Target, a DUF2188 domain-containing protein from an unclassified Rhodanobacter: MSVVFTIKEESNGLWGVYRDCELLIKQLTAAAAIKDGRELARLIHGQSGEAVTVALETPYSSILLARYAKPAPMLKLVAA

Starting antibody Fv: VH: QVQLVESGGGLVKPGGSLRLSCVSSGFIINKYDMSWVRQAPGGGLEWVANIQANTGKKYYVDSVKGRFTSSRDNTKNSLFLQLNSLRAEDTGIYYCTRIILSIDNWGQGTLVTVSS VL: DVVLTQSPLSLPVILGQPASISCRSSQSLVDDDGDTKLNWFQQRPGQSPRRLIYKASKRSSGVPERFSGSGSGTDFTLEISRVEAEDVGIYYCMQNLQYPYTFGQGTKVEIK

The two are predicted to dock like this:
């Protein structure tokens, strides 16, 4: 998988959206963070076809919220 | 700390060219859609160009198509805007911006003045 | 192109009083997922713009709670519940539903 978004609670009871290890959006409600994280994932997948996952991280678990699969490879018609 | 720093503005005569640069820090430039926005002397804002993350697909406002070209150099973490065939109405402050859902960060801007 | 029309263009305000800025779009700004692609930016004197609101009503981090956005479809409002001296500047709405992205004309907020 090439891109991972993580929805994670910050220390003040508000939530952030991470791309890999980078915090992108902070001070959100959990619902808003999930919605924004899923929108970013759809955007990246729609632009390039990259595989993208969205996970909710809690102190106790990691919950898969969405997975946008990479299209199957196609090799057709052309050889150099 | 996300920072965007534009440069390359200046005074140029109509028909001239300039190359604007934007050096970014605190993020990897090819992971995000980036844009250029300009501000006219009267204060109005106009979106000029986008360059998409990873794909490099480019979009321009009609008034600059064929004259302006956006590009990036991922090894320098930099965004560029080549301004050709400049006109008086292109005068303004040019901002480099990052897009997360919408424009989330702006540079300080660089002034382009097109005057006889 | 989507045209955004702001009202008023000049807004004298009194410290501690509410203020309201309107933005009207020539077409609906709701996308296929039901999100409204309307944003508000503040530009203080001598500074670059900064985002206040995205998706019509979501406050960006670090933006004071006195700023709120509302509306849907074509009619949008930015409200400042109690104006402070630091709120002087120009406010712009912007749509990012479709290319070209477009801005309103701006509303200059100044203290009476």
């Amino acid at each position: 998988m090439s891109v991972v978004f993580t929805i994670k609670e910050e220390s003040n009871g508000l939530w952030g959206v991470y791309r890999d290890c980078e915090l992108l959006i902070k001070q959100l409600t959990a619902a808003a963070a999930i919605k924004d994280g899923r929108e970013l994932a759809r955007l990246i997948h729609g632009q390039s076809g990259e595989a993208v996952t969205v996970a909710l991280e809690t102190p106790y678990s990691s919950i898969l919220l969405a997975r946008y699969a990479k299209p199957a490879p196609m090799l057709k018609l052309v050889a150099a | 700390q996300v920072q965007l720093v534009e440069s390359g503005g200046g005074l140029v005569k109509p028909g001239g060219s300039l190359r604007l640069s934007c050096v970014s820090s605190g993020f990897i430039i090819n992971k995000y859609d980036m844009s250029w926005v300009r501000q006219a002397p009267g204060g109005g804002l106009e979106w000029v160009a986008n360059i998409q993350a990873n794909t490099g697909k480019k979009y321009y406002v009609d008034s600059v198509k064929g004259r302006f070209t956006s590009s990036r150099d991922n090894t320098k973490n930099s965004l560029f805007l080549q301004l050709n065939s400049l006109r008086a109405e292109d005068t303004g402050i040019y901002y480099c911006t990052r897009i997360i859902l919408s424009i989330d960060n702006w540079g300080q801007g660089t002034l382009v003045t097109v005057s006889s | 192109d989507v045209v955004l029309t702001q009202s008023p263009l000049s807004l004298p305000v009194i410290l501690g009083q509410p203020a309201s800025i309107s933005c009207r779009s020539s077409q609906s700004l709701v996308d296929d997922d039901g999100d409204t692609k309307l944003n508000w930016f503040q530009q203080r004197p001598g500074q670059s713009p900064r985002r206040l609101i995205y998706k019509a009503s979501k406050r960006s981090s670090g933006v004071p709670e006195r700023f709120s956005g509302s509306g849907s479809g074509t009619d949008f409002t930015l409200e400042i519940s109690r104006v402070e001296a630091e709120d002087v500047g120009i406010y712009y709405c912007m749509q990012n539903l479709q290319y070209p992205y477009t801005f309103g004309q701006g509303t200059k907020v100044e203290i009476k």

The target site combines a strand region (Arg19, Glu22, Leu24, Ile25) with a helical stretch from Ala32 to Ser48 and adjoining loops. Numbering is sequential along each chain; antibody residues are marked VH or VL, and unmarked residues belong to the target. Structures and binding changes alike are computed predictions, with nothing measured. Each mutant is compared with the parent sequence, the best design so far.

## Mutant 1

Problem: VH Gly26 grazes Glu22, VH Tyr32 contacts Arg19, Glu22 and Leu24, VL Tyr54 hydrogen-bonds to Asp36, and VL Ser61 touches Lys26 and Gln27. What follows VH p.Gly26Arg and p.Tyr32Arg with VL p.Tyr54Arg and p.Ser61Tyr?

Solution: The predicted effect is strongly negative. No reliable binding pose emerges, so the cause is unclear.

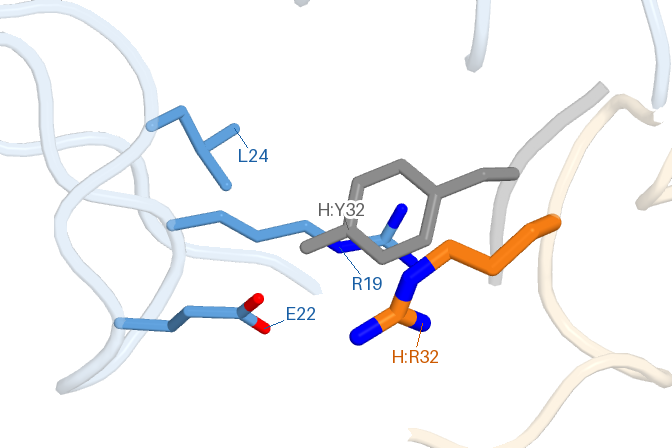
VH p.Tyr32Arg overlaid on the parent's pose near Arg19, Glu22 and Leu24, with the old side chain gray, the new orange and target residues blue. The close-ups each come from a single predicted structure, whose polar contacts are dashed; a bond that most other predictions lack is treated as absent in the text.

## Mutant 2

Problem: VH Asp33 hydrogen-bonds to Gln47, and VL Tyr54 to Asp36. How do VH p.Asp33Glu and VL p.Tyr54Arg fare?

Solution: The modelled interface improves greatly, making this the parent sequence. VH Glu33 keeps its bond, VL Arg54 forms a salt bridge with Asp36, and VH Ala53 and VH Asn54 gain hydrogen bonds to Gln47 and Ser48. Longer reach and charge pairing may both contribute.

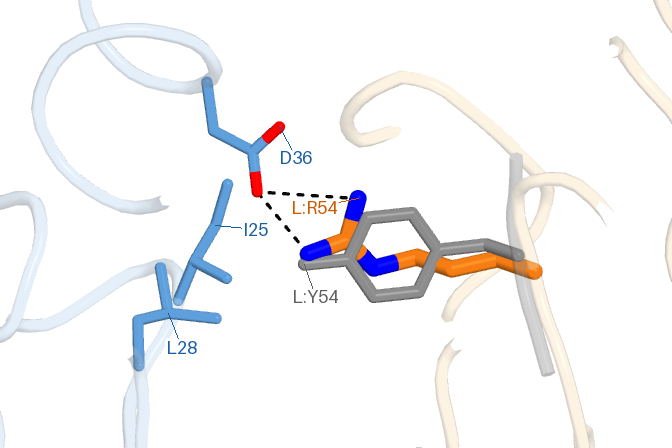
VL p.Tyr54Arg near Ile25, Leu28 and Asp36.

## Mutant 3

Problem: VH Ala53 bonds to Gln47 through its backbone, while VH Thr55 bonds to Gln47's backbone and rests against Ser48. What about VH p.Ala53Ser and p.Thr55Ile?

Solution: The pair is predicted to be helpful and is carried forward. VH Ser53 keeps the backbone bond; VH Ile55 gives up threonine's but still touches Ser48. Its larger nonpolar surface may fit the helix end better.

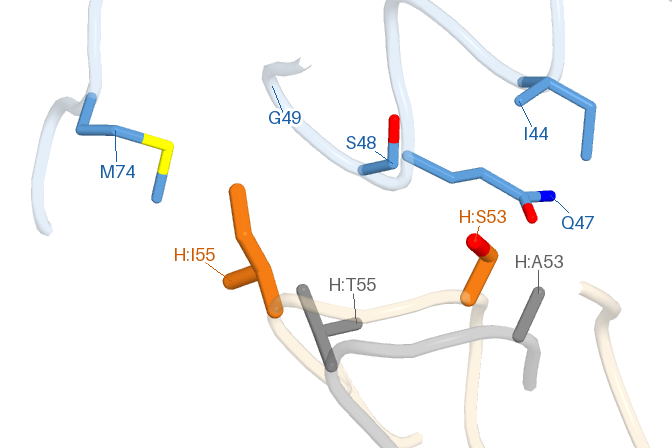
VH p.Thr55Ile and p.Ala53Ser near Ile44, Gln47 and Ser48.

## Mutant 4

Problem: VH Gln52 lies against Gln47, and VL Lys37 forms a salt bridge with Glu39. What do VH p.Gln52Lys and VL p.Lys37Tyr do?

Solution: The modelled interface deteriorates sharply. VH Lys52 still touches Gln47, but VL Tyr37 offers Glu39 only a hydrogen bond. The lost charge pair may matter, as may a new positive charge lacking a target partner.

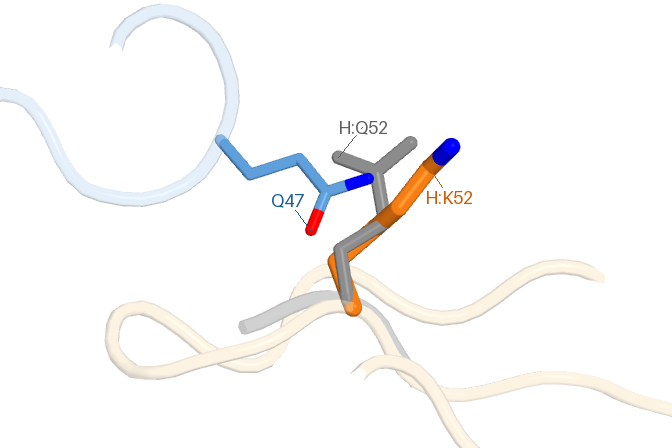
VH p.Gln52Lys beside Gln47.

## Mutant 5

Problem: VH Lys31 pairs with Asp20 and contacts the like-charged Arg19; VH Ser53 bonds to Gln47. What comes of VH p.Lys31His and p.Ser53Ala?

Solution: The edits are predicted to be harmless, but the parent sequence stays. VH His31 adds a hydrogen bond to Arg19, and VH Ala53 keeps the backbone bond. Relieved repulsion may offset the lost Asp20 bridge.

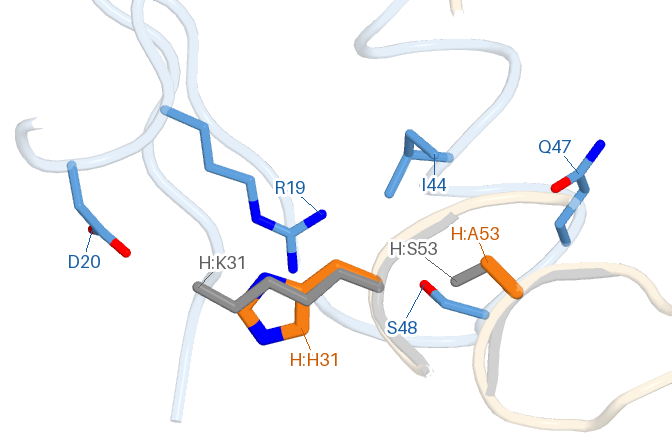
VH p.Lys31His and p.Ser53Ala near Arg19, Asp20 and Gln47.

## Mutant 6

Problem: VH Ile100 sits against Leu24, Ile25 and Leu40, and VH Leu101 against Ile25, Asp36, Glu39 and Leu40. How do VH p.Ile100Met and p.Leu101Tyr compare?

Solution: They are predicted to be very harmful. The complex has no dependable pose; perhaps this largely hydrophobic patch cannot accommodate longer or bulkier side chains.

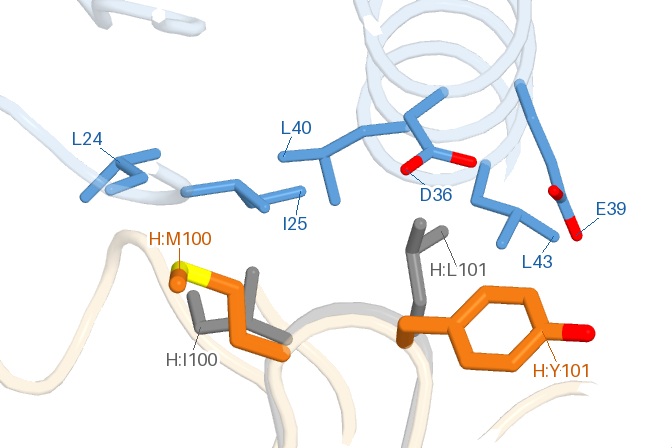
VH p.Leu101Tyr and p.Ile100Met overlaid on the parent's pose near Leu24, Ile25 and Leu40.

## Mutant 7

Problem: VH Tyr32 touches Arg19 and Leu24 and bonds to Glu22; VH Ile55 touches Ser48. What happens with VH p.Tyr32Val and p.Ile55Phe?

Solution: A large negative effect is predicted. VH Val32 only brushes Arg19, and VH Phe55 finds no stable contact. Valine is probably too short, and the ring may fit poorly.

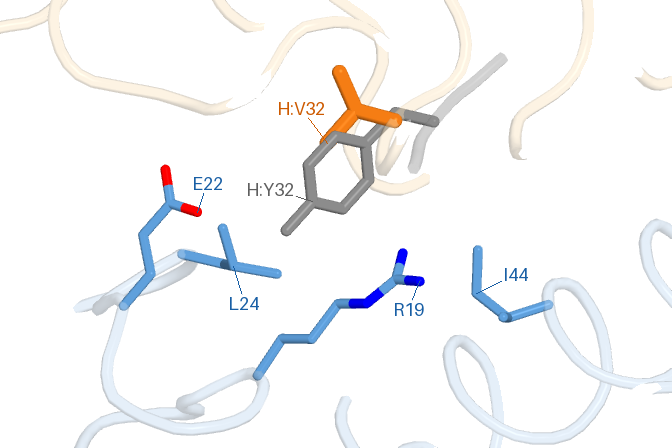
VH p.Tyr32Val near Arg19, Glu22 and Leu24.

## Mutant 8

Problem: VH Glu33 bonds to Gln47, and VH Ile55 rests on Ser48. Where do VH p.Glu33Asp and p.Ile55Arg lead?

Solution: The modelled interface deteriorates badly. VH Asp33 keeps its bond, but VH Arg55 makes no lasting contact and VH Asn54 loses its Ser48 bond, suggesting a less well seated CDR-H2.

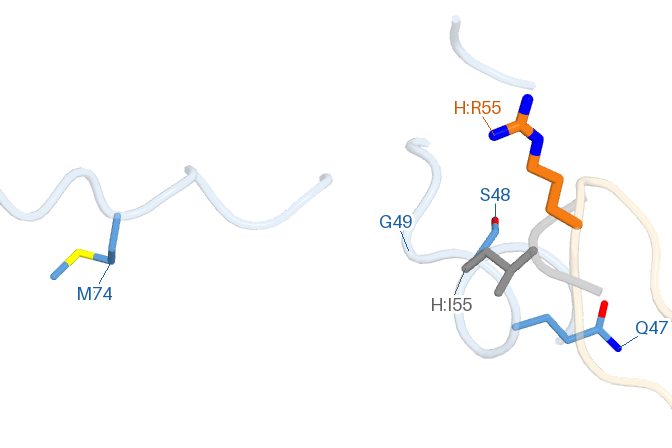
VH p.Ile55Arg near Gln47, Ser48 and Gly49.

## Mutant 9

Problem: With the same Gln47 and Ser48 contacts in play, what if VH p.Glu33Asp accompanies VH p.Ile55Asn?

Solution: Again the predicted effect is strongly negative. VH Asn55 touches Gln47 and bonds to its backbone, yet VH Asn54 loses its Ser48 bond. Either the shorter acid or the missing isoleucine could be responsible.

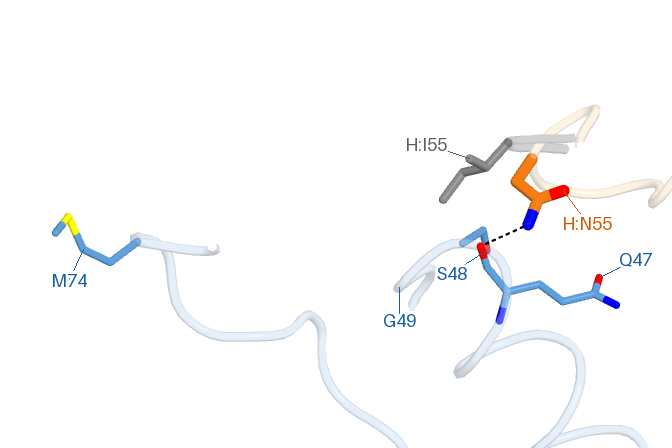
VH p.Ile55Asn near Gln47, Ser48 and Gly49.

## Mutant 10

Problem: VH Gln52 and VH Ile55 cover Gln47 and Ser48. What results from VH p.Gln52Asn and p.Ile55Gly?

Solution: Shortening both is predicted to be very harmful. VH Asn52 still reaches Gln47, but VH Gly55 loses contact and the bond from VH Asn54 to Ser48 again disappears. Isoleucine may help position its neighbour.

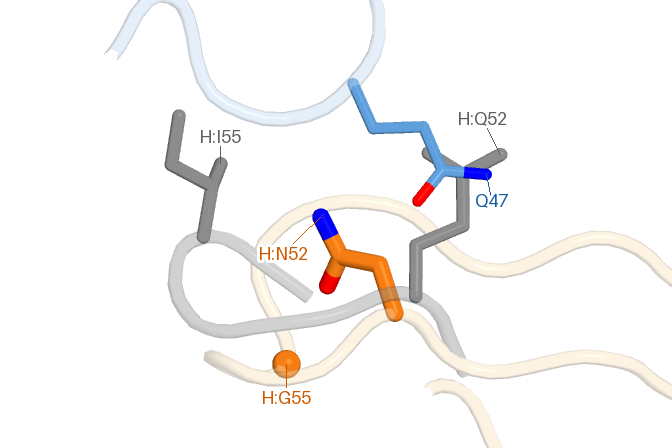
VH p.Ile55Gly and p.Gln52Asn beside Gln47, with the parent overlaid on the mutant's pose.

## Mutant 11

Problem: VH Ile100 meets Leu24, Ile25 and Leu40, while VL Arg54 pairs with Asp36. How do VH p.Ile100Asn and VL p.Arg54Met perform?

Solution: The modelled interface deteriorates severely, leaving no trustworthy pose. A polar group amid hydrophobic residues and a lost salt bridge are both plausible causes.

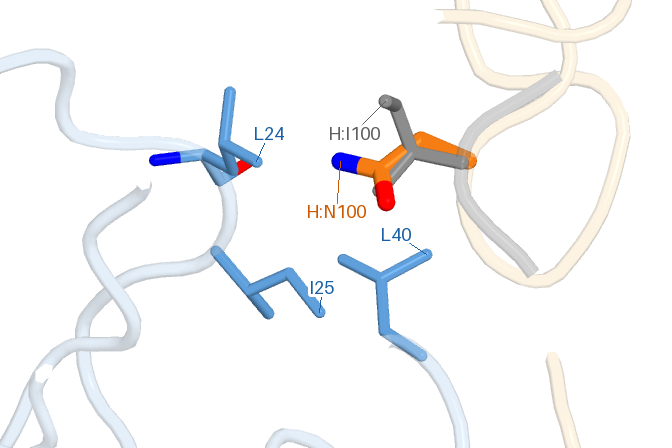
VH p.Ile100Asn overlaid on the parent's pose near Leu24, Ile25 and Leu40.

## Mutant 12

Problem: VH Lys31 contacts Arg19 and Asp20, VH Ser53 bonds to Gln47, VL Lys58 skims Ala32, and VL Ser61 contacts Lys26 and Gln27. What follows VH p.Lys31Gly and p.Ser53Ala with VL p.Lys58Arg and p.Ser61Gly?

Solution: The predicted effect is positive, and all four enter the parent sequence. VH Gly31 and VH Ala53 keep their backbone bonds, VL Arg58 pairs with Asp36, and VL Gly61 makes little contact while VL Gly62 bonds to Gln27. The added bridge and reduced repulsion from Arg19 may outweigh the lost Asp20 pairing.

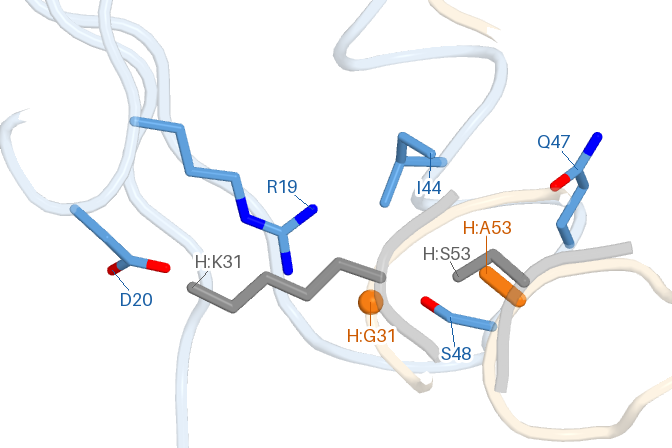
VH p.Lys31Gly and p.Ser53Ala near Arg19, Asp20 and Gln47.

## Mutant 13

Problem: VL Asp35 pairs with Lys35 but lies near the like-charged Glu39; VL Arg54 pairs with Asp36. What about VL p.Asp35Trp and p.Arg54Tyr?

Solution: These edits are predicted to be harmful. VL Trp35 leans on Lys35 and VL Tyr54 hydrogen-bonds to Asp36, apparently inadequate substitutes for two salt bridges.

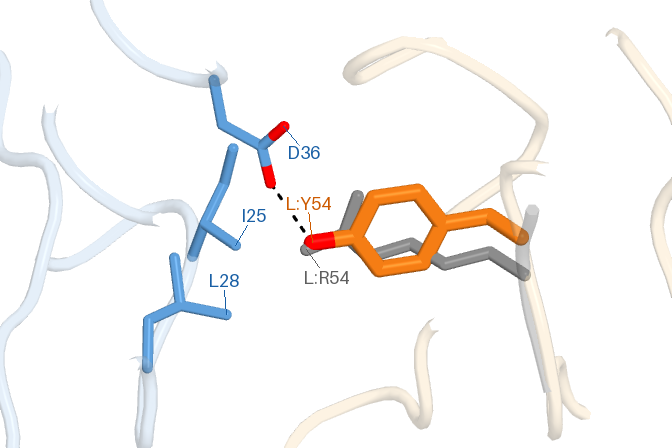
VL p.Arg54Tyr near Ile25, Leu28 and Asp36.

## Mutant 14

Problem: VH Gln52 touches Gln47, and VL Gly61 brushes Lys26 and Gln27. What do VH p.Gln52Lys and VL p.Gly61Ser bring?

Solution: The modelled interface deteriorates markedly. VH Lys52 touches Gln47 and VL Ser61 touches Lys26, but VH Asn54 loses Glu50 and VH Ile55 loses Ser48. Lysine, shared with mutant 4, is the likelier cause.

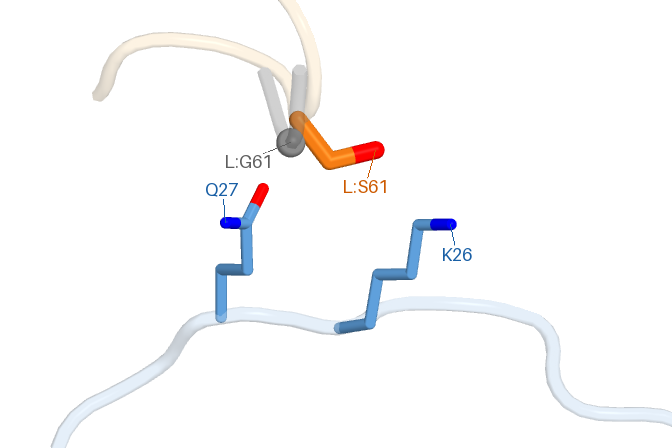
VL p.Gly61Ser beside Lys26 and Gln27.

## Mutant 15

Problem: VH Asn54 bonds to Ser48 and Glu50, VH Leu101 lies between Ile25 and the helix, VH Asp104 grazes Leu24, and VL Arg54 pairs with Asp36. How do VH p.Asn54Ser, p.Leu101Pro and p.Asp104Gly fare with VL p.Arg54Thr?

Solution: The predicted effect is heavily negative. VH Pro101 only skims Glu39, the other three make no consistent contact, and VH Ile100 leaves Leu24 and Ile25. The smaller residues probably cannot reach, and proline may distort CDR-H3.

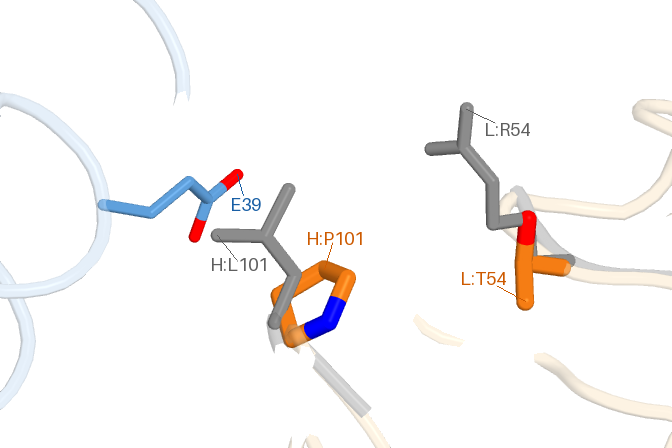
VH p.Leu101Pro and VL p.Arg54Thr with Glu39, the parent overlaid on the mutant's pose.

## Mutant 16

Problem: VH Leu101 contacts Ile25, Asp36, Glu39 and Leu40, and VL Arg54 pairs with Asp36. What happens with VH p.Leu101Val and VL p.Arg54His?

Solution: The pair is predicted to be very harmful. No convincing pose forms; valine may underfill the site, while histidine is shorter than arginine and mostly uncharged.

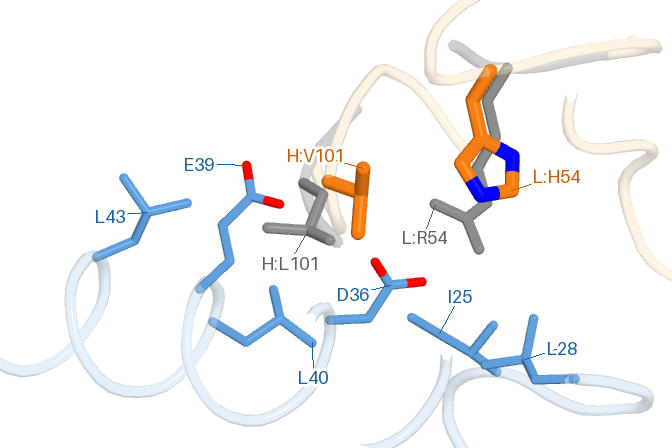
VH p.Leu101Val and VL p.Arg54His near Ile25, Asp36, Glu39 and Leu40.

## What the predictions favor

The best design overall is mutant 12: VH: QVQLVESGGGLVKPGGSLRLSCVSSGFIINGYEMSWVRQAPGGGLEWVANIQANIGKKYYVDSVKGRFTSSRDNTKNSLFLQLNSLRAEDTGIYYCTRIILSIDNWGQGTLVTVSS VL: DVVLTQSPLSLPVILGQPASISCRSSQSLVDDDGDTKLNWFQQRPGQSPRRLIRKASRRSGGVPERFSGSGSGTDFTLEISRVEAEDVGIYYCMQNLQYPYTFGQGTKVEIK

Its modelled interface is confident and greatly improved over the start, carrying VH p.Lys31Gly, p.Asp33Glu and p.Thr55Ile with VL p.Tyr54Arg, p.Lys58Arg and p.Ser61Gly.

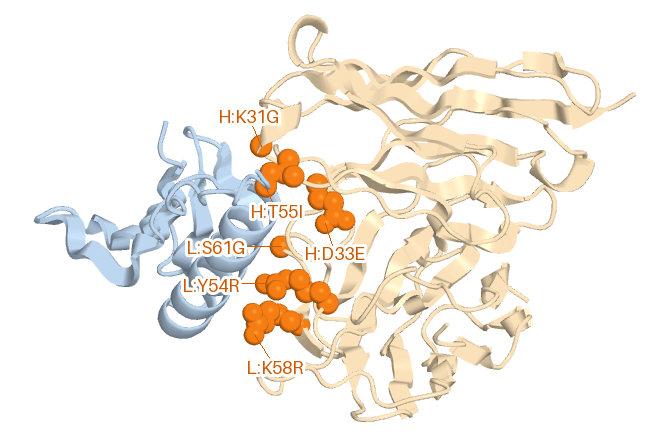
The final complex, with the target pale blue, the antibody pale orange and changed side chains as orange spheres.

Because edits always come in groups, individual preferences are inferred. The predictions favor aliphatic VH Ile100 and VH Leu101 against Leu24, Ile25 and Leu40. Beside them, positive VL Lys37, Arg54, Lys55 and Arg58 meet the target's Asp36 and Glu39, while acidic VL Asp33 and VL Asp35 meet Arg42 and Lys35.

At the helix end, they favor polar VH Glu33, Gln52 and Asn54 with branched, nonpolar VH Ile55. Along the strands, aromatic VH Tyr32 covers Arg19 and Leu24, and VH Arg98 pairs with Glu22. VH positions 31 and 53 bond through their backbones and appear more tolerant.

The changes to avoid are reshaping the hydrophobic CDR-H3 pair, removing the VL salt bridges, placing lysine at VH 52, and replacing VH Tyr32 or VH Ile55.